# Side-chain replacements in a nanobody against acyl carrier protein

The target is an acyl carrier protein from Alphaproteobacteria.

Target sequence: MASVEEEIYDIVSDKADVPREKLEREARLDDLEIESLDIVEIIFAIEEKFDIQIPYNANDQEMEFETVGHVVDAVKKVIEEQT

Starting nanobody, numbered sequentially rather than by an antibody scheme: QVQLVESGGGLVQPGGSLRLSCAASGFPDDEFGNYILGWFRQAPGQGLEAVAAIDGSGGSTYYADSVKGRFTISRDNSKNTLYLQMNSLRAEDTAVYYCAAKDIGGGKYRIIFDYWGQGTLVTVSS

Co-folded model of the target and the binder:
Amino acid sequence: MASVEEEIYDIVSDKADVPREKLEREARLDDLEIESLDIVEIIFAIEEKFDIQIPYNANDQEMEFETVGHVVDAVKKVIEEQT
Amino acid sequence: QVQLVESGGGLVQPGGSLRLSCAASGFPDDEFGNYILGWFRQAPGQGLEAVAAIDGSGGSTYYADSVKGRFTISRDNSKNTLYLQMNSLRAEDTAVYYCAAKDIGGGKYRIIFDYWGQGTLVTVSS
Repeated sequence: MASVEEEIYDIVSDKADVPREKLEREARLDDLEIESLDIVEIIFAIEEKFDIQIPYNANDQEMEFETVGHVVDAVKKVIEEQT
Repeated sequence: QVQLVESGGGLVQPGGSLRLSCAASGFPDDEFGNYILGWFRQAPGQGLEAVAAIDGSGGSTYYADSVKGRFTISRDNSKNTLYLQMNSLRAEDTAVYYCAAKDIGGGKYRIIFDYWGQGTLVTVSS
């Protein structure tokens, strides 16, 4: 059974064209060469996958990401709040 | 002060087309291109849904799967304007549509859009 974390890794790999083996919680987005539009696209795909709405207009520090683990944690929090 | 104003909403039949515009003001003429722009929508009783995004030059675009192949995002940086061409409209496209702008320099991996319009209503109904 794929976990939420594993599904997010699949989305990041697909949308940002990053080798799946480079994805782990500690991986930094800038080291993976993910661009600003890529992160927007990744979040769109996550919203569709999990049927959630991620806040694009919230002034929340958890929506500023440095690592893949930050993305995973923010998404898990939104899933818990909206399902 | 930066302002975004949407226009072009209205009532349209299923299968029809509509073009939204977003006029931006308060940007210096040569700085509009430093922003990622996006269209978002909110159906009655629903949360905010991302629709499409476009990079500063217009060279890269992204679409939600629900609109892919039907909607086209574009921008004209000489007119400080963002567009959304909506074709093959469906009842589920009914929503208030918002344009938004994200400053690339404010944090590359920030997903927050800094400026938002007031919205324009699109109703798809027979």

Every structure described here, and every gain, loss or unchanged result, is a computational estimate rather than a measurement.

## CDR2 and the flanks of CDR3

Step 1 makes the replacements A53L and I112A. In CDR2, A53 rests against target F44, while I112 in CDR3 lies against target Y56, A58 and M63. Predicted affinity is essentially unchanged, so the starting sequence remains the working design. The leucine reaches target L37 and V40 as well as F44, but the alanine only grazes target Y56, and binder F113 loses its packing there. A gain and a loss may cancel, or neither may matter much.

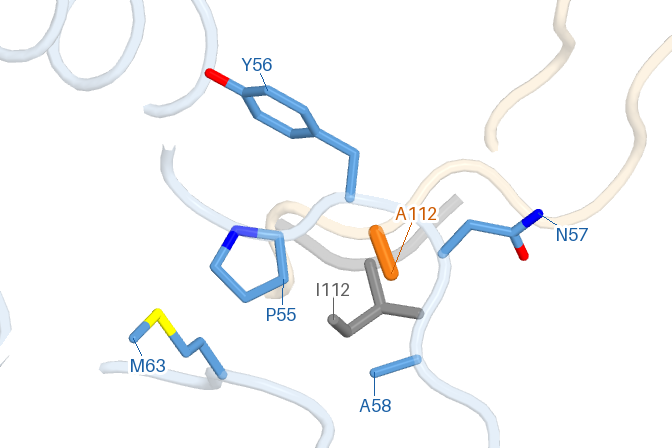
I112A beside target P55, Y56, N57, A58 and M63, with the old side chain gray, the new one orange and target residues blue. In every panel, a dashed line is a polar contact in that particular model; the text goes by what most predictions agree on, which may be fewer bonds.

Step 2 pairs K102L with G106K in CDR3. K102 hydrogen-bonds to target S36, and G106 has no consistent partner. Predicted affinity rises, and both replacements enter the working design. L102 lightly touches target V40, K106 brushes target E64, and binder K108 loses its salt bridge to target E35. These contacts do not explain the gain, though the relocated positive charge may sit better against this acidic target.

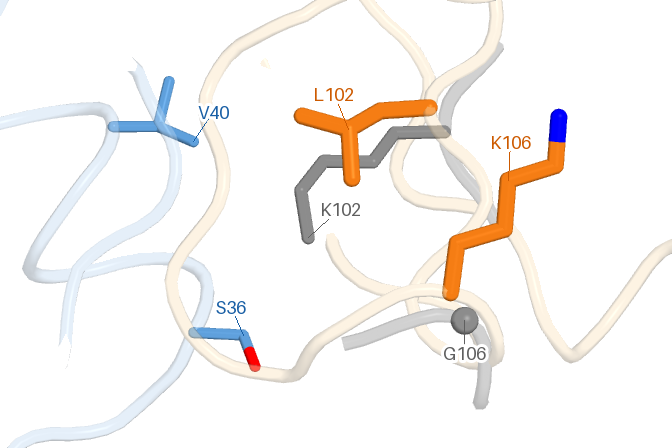
K102L and G106K, shown with target S36 and V40.

Step 3 tries Y62N and R110I. The CDR2 tyrosine lies against target E41 and F44, and the CDR3 arginine runs alongside target E64. The variant is a much poorer predicted binder and is dropped. It cannot be placed reliably on the target, so there are no new contacts to interpret, and this step alone cannot say which replacement is responsible.

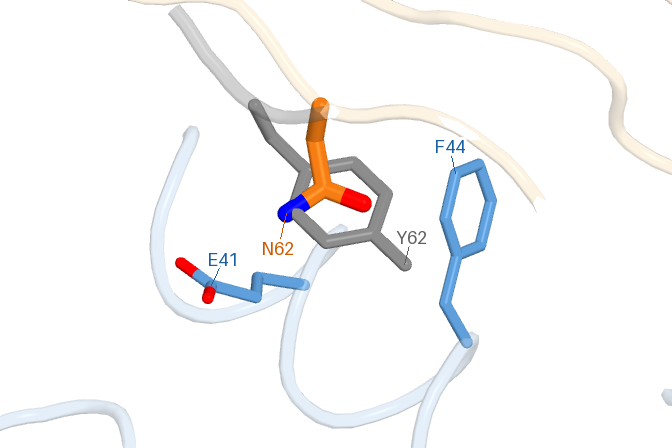
The Y62N site, with target E41 and F44.

Step 4 combines K108H and F113M. K108 hydrogen-bonds through its backbone to target S36, while F113 both leans on target Y56 and pairs with its backbone. Predicted affinity falls sharply, and neither is kept. Both hydrogen bonds survive, as they need no particular side chain. However, methionine loses the packing against target Y56, and binder F40 parts from target F44. A flexible chain may be a poor substitute for a ring in this aromatic patch.

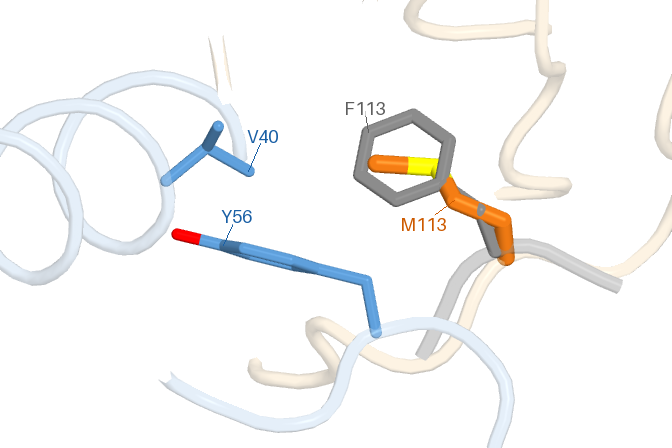
F113M next to target V40 and Y56.

## The middle of CDR3 and its surroundings

Step 5 introduces K108S and I111Y. K108 has its backbone bond to target S36. I111 nestles among target I39, V40, I43, I54, Y56, M63 and F65, and pairs with the M63 backbone. The combination is computed to be unfavorable and is set aside. Serine preserves the S36 bond, but tyrosine contacts only target I43, I54 and F65, and the loop's backbone bonds to target M63 and F65 disappear. The ring is probably too bulky for this hydrophobic pocket.

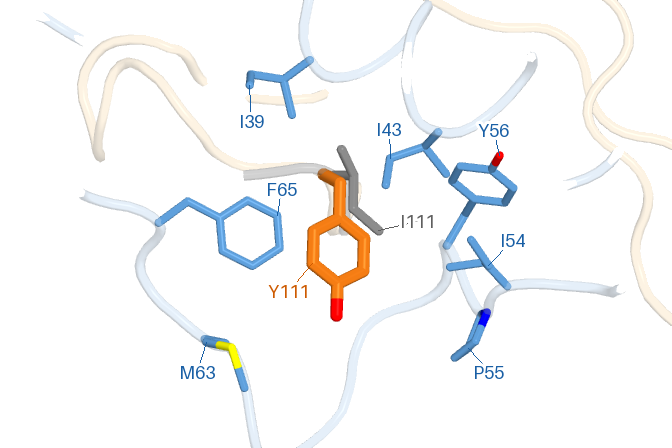
I111Y among target I39, I43, I54, P55, Y56, M63 and F65.

In step 6 the binder receives I54V and R110M. Its I54 only skims target L37, and R110 lies along target E64. This version underperforms the working design in silico and is discarded. Valine keeps the faint contact and methionine meets target M63 and E64, while binder I111 loses target Y56. Removing a positive charge beside an acidic loop is a plausible cost, although the valine may contribute.

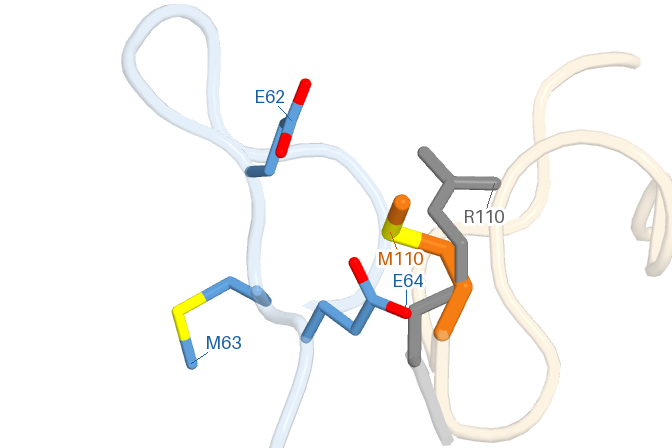
R110M alongside target E62, M63 and E64.

Step 7 takes K108S with R110L, changing the residues that bond to target S36 and rest on target E64, respectively. Predicted affinity is far lower, so the working design stands. No dependable bound arrangement emerges. Losing two positive charges could weaken attraction to the acidic surface, but there are no contacts to check that against.

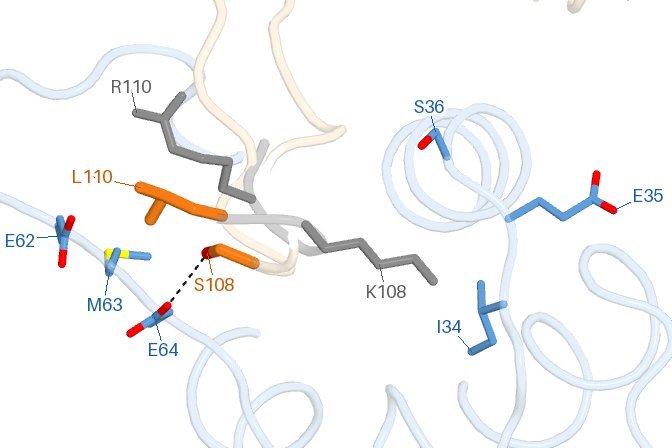
The R110L and K108S sites, with target I34, E35, S36, E62, M63 and E64.

Step 8 joins I104L to F113M. I104 makes glancing contact with target S36, and F113 holds target Y56 through both packing and a backbone bond. The result is a poorer predicted binder, which is not retained. L104 and binder K108 now settle against target S36, yet M113 again keeps only the backbone bond. Seeing the same loss twice suggests that the ring is useful here, although neither step isolates it.

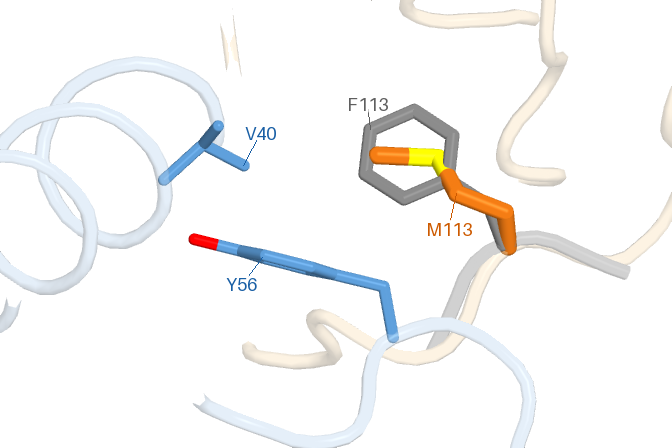
F113M, shown with target V40 and Y56.

Step 9 makes K106G and Y109F. K106 brushes target E64. Y109 sits among target L29, D30, I34, I39 and F65, hydrogen-bonds to the backbone of the first three, and pairs its own backbone with F65. Predicted affinity falls steeply, and both replacements are rejected. Phenylalanine occupies much the same site but has no hydroxyl for those side-chain bonds. Binder K108 and I111 also lose their backbone bonds, so the hydroxyl probably helps seat the whole loop. The lost lysine may add to the cost.

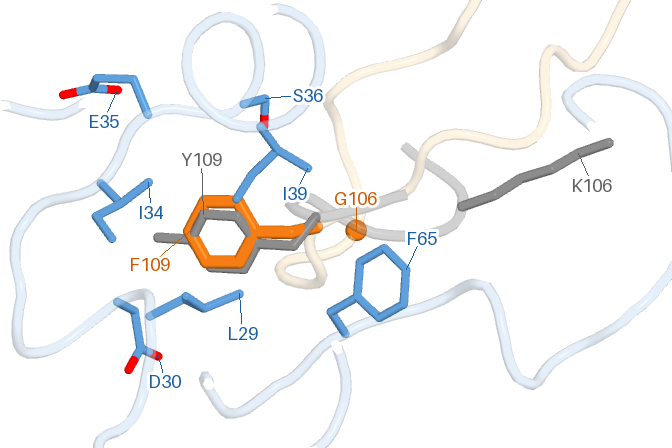
Y109F and K106G, with target L29, D30, I34, E35, S36, I39 and F65.

Step 10 tests S60T and R110K. S60 in CDR2 is at the edge of contact with target L37, and R110 flanks target E64. Predicted affinity is lower, leaving the working design as it is. Threonine sits more fully against L37 and lysine still meets E64, so the contacts offer no clear explanation. If position 110 is responsible, arginine's reach or flat guanidinium group may matter beyond its charge.

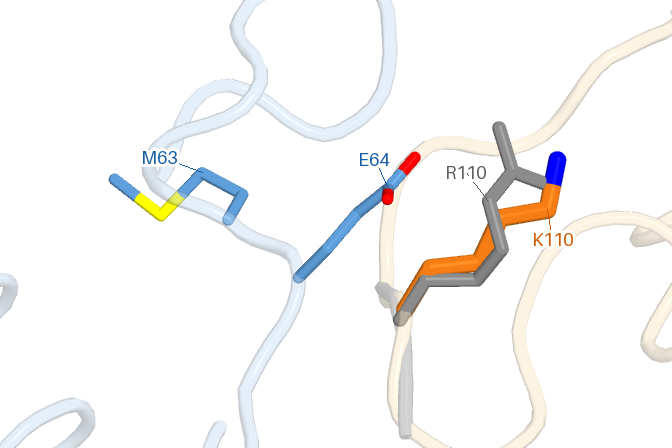
R110K beside target M63 and E64.

Step 11 brings in S60D and G107L. S60 grazes target L37, while G107 in CDR3 makes no lasting target contact. The pair is computed to be strongly unfavorable and goes no further. Its placement on the target is too uncertain to read. Aspartate might be repelled by the acidic surface, or the loop might need glycine's backbone freedom to turn.

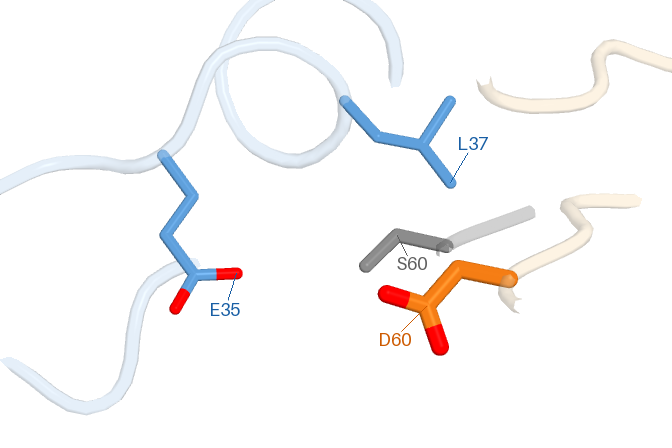
The S60D site, with target E35 and L37.

Step 12 consists of T61W and I111V. T61 in CDR2 lightly touches target L37, and I111 fills the pocket between the target's I39 to I43 stretch and its I54, Y56, M63 and F65. This variant outperforms the working design in silico and takes its place. Valine gives up target I54 and Y56 but retains the other contacts, including the M63 backbone bond. Tryptophan still only skims L37. The pocket evidently accepts a smaller branched side chain, but the contacts do not reveal which replacement supplies the gain.

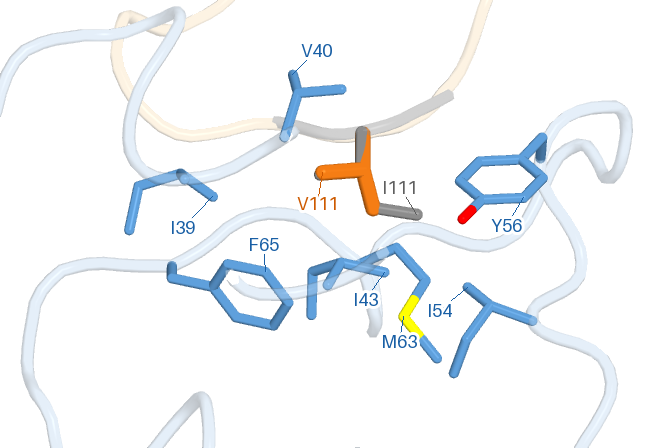
I111V among target I39, V40, I43, I54, Y56, M63 and F65.

Step 13 applies Y109W and R110K. Y109 bonds to the backbone of target L29, D30 and I34, and R110 rests on target E64. Predicted affinity is much lower, and the pair is dropped. Tryptophan keeps the backbone pairing with target F65 but loses the hydroxyl's bonds, and lysine scarcely reaches target M63 and E64. Binder V111 also loses target I39 and V40, suggesting that the larger ring displaces its neighbors.

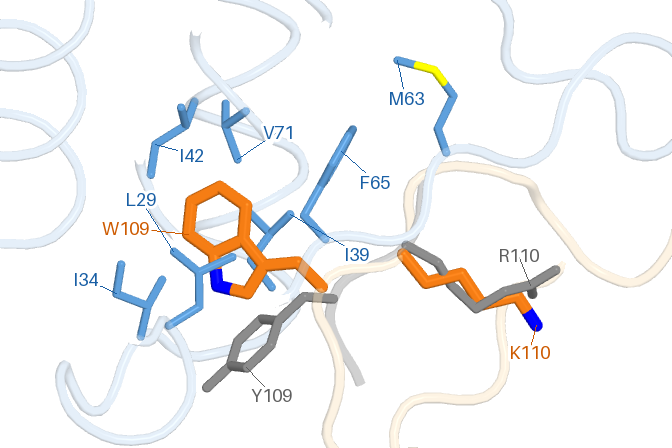
Y109W and R110K, with target L29, I34, I39, I42, M63, F65 and V71.

## The target's S36 to F44 helix and adjacent loops

Step 14 couples Y62N with I112G. Y62 lies against target E41 and F44, and I112 at this point rests on target M63. The outcome is a better predicted binder, which becomes the working design. Asparagine keeps both helix contacts, while glycine only brushes target Y56, A58 and M63. Nearby, binder R110 gains a salt bridge to target E62, and binder F113 and D114 gain backbone hydrogen bonds to target A58 and N59, respectively.

Glycine may let the CDR3 backbone settle closer to the target loop, though its effect is not isolated. Since Y62N is tolerated here, R110I becomes the likelier cause of the result in step 3.

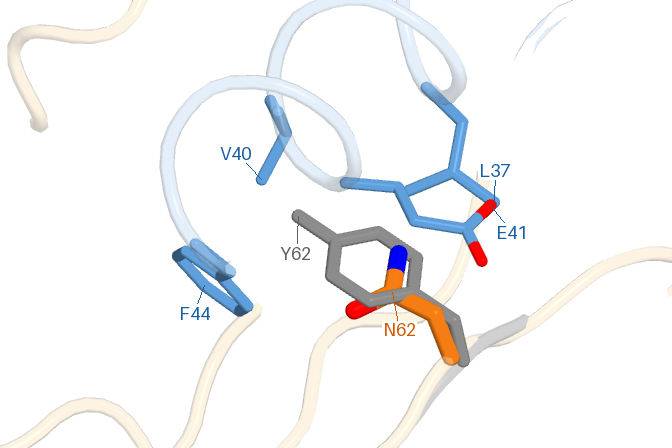
Y62N facing target L37, V40, E41 and F44.

Step 15 makes I36R and R110T. I36 in CDR1 sits against target S36 and L37, and R110 engages target E62 and E64. Predicted affinity falls a long way, so neither is carried forward. R36 hydrogen-bonds to target S36 and contacts L37 and V40, but threonine cannot form the E62 salt bridge. Binder F40, A53 and N62 all lose target F44. The new bond seems too little to offset a missing charge pair and a loosened helix contact.

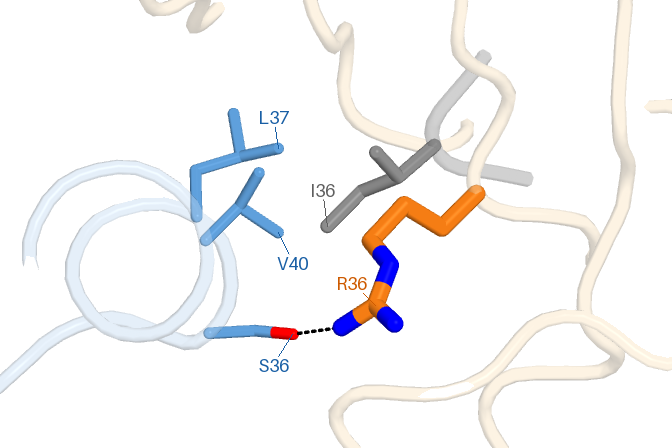
I36R beside target S36, L37 and V40.

Step 16 tries W61L and I104T, at residues that graze target L37 and S36, respectively. The variant underperforms in silico and is not adopted. Both faint contacts persist, but binder A50 loses target Y56, binder N62 loses target F44, and binder W116 loses its hydrogen bond to target N57. These peripheral side chains may act indirectly, by shaping the nanobody's binding surface.

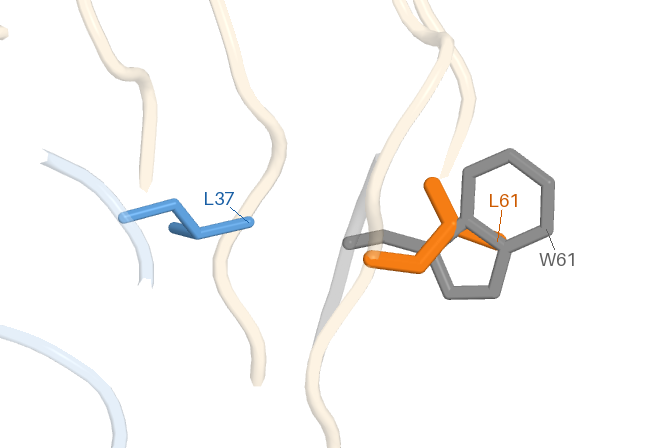
W61L near target L37.

In step 17 the binder takes I54Y and I104V. Its I54 has marginal contact with target L37, as I104 does with target S36. Together they are computed to be highly unfavorable, and the working design is unchanged. Tyrosine finds no stable partner, and valine still skims S36. Binder K108 regains its salt bridge to target E35, but binder N62 again loses target F44, and binder W116 its bond to target N57. A large ring at 54 may distort CDR2.

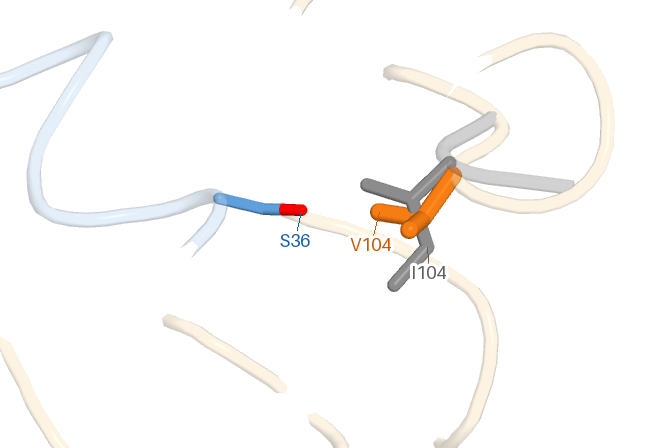
I104V near target S36.

Step 18 combines I104V with Y109W. I104 lightly touches target S36, and Y109 bonds to the backbone of target L29, D30 and I34. This is a far poorer predicted binder and is set aside. Valine's contact stays faint. Tryptophan makes a hydrogen bond to target D30 but does not reproduce the tyrosine's network. Binder V111 once more loses target I39 and V40, as in step 13, which points to crowding by the indole.

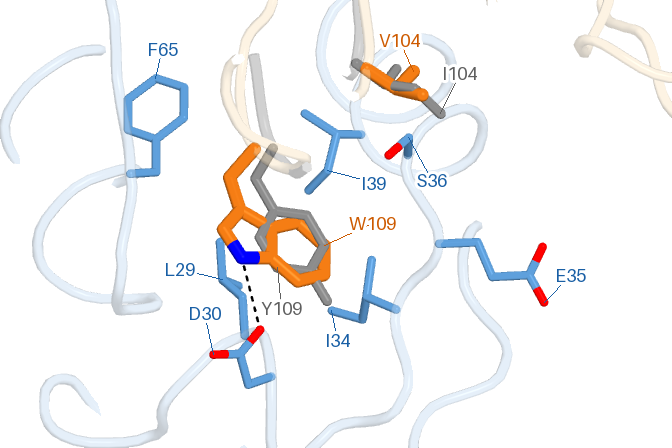
Y109W and I104V, with target L29, D30, I34, E35, S36, I39 and F65.

## The interface as a whole

The best design overall comes from step 14 and carries T61W, Y62N, K102L, G106K, I111V and I112G. Its predicted affinity is far higher than that of the starting nanobody, and its interface is modelled with confidence.

Final sequence: QVQLVESGGGLVQPGGSLRLSCAASGFPDDEFGNYILGWFRQAPGQGLEAVAAIDGSGGSWNYADSVKGRFTISRDNSKNTLYLQMNSLRAEDTAVYYCAALDIGKGKYRVGFDYWGQGTLVTVSS

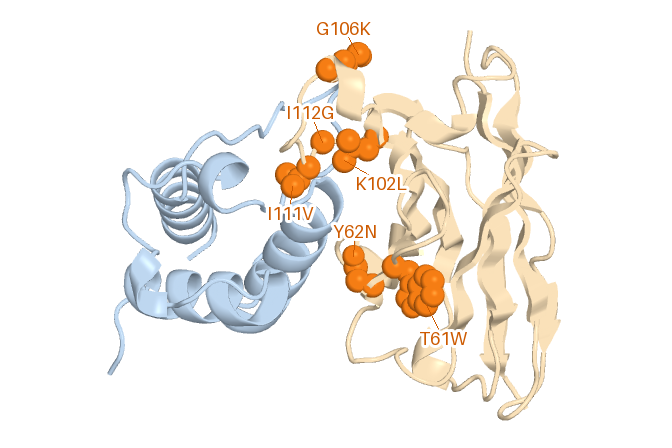
The final complex, with the target pale blue, the binder pale orange and side chains that differ from the start as orange spheres.

The predictions favor a CDR3 that pairs its backbone with target Y56, A58, M63 and F65. Within that loop, they favor tyrosine at 109 to bond with the target backbone, arginine at 110 beside target E62 and E64, and a compact branched hydrophobe at 111 for the pocket around target I39 and I43. Position 112 can be as small as glycine, while phenylalanine is preferred over methionine at 113. Outside CDR3, binder I36 covers target S36 and L37, and framework residues F40, A50 and W116 cover the aromatic patch of target F44 and Y56.

The predictions argue against removing the hydroxyl or enlarging the ring at 109, putting tyrosine at 111, or exchanging R110, even for lysine. Variants altering binder I54, S60, I104, G107 or K108 also fare worse, as does the one replacing W61, so sparse contact does not make a position free to change. Because all replacements come in pairs, the firmest preferences are those that recur with different partners, above all Y109 and R110.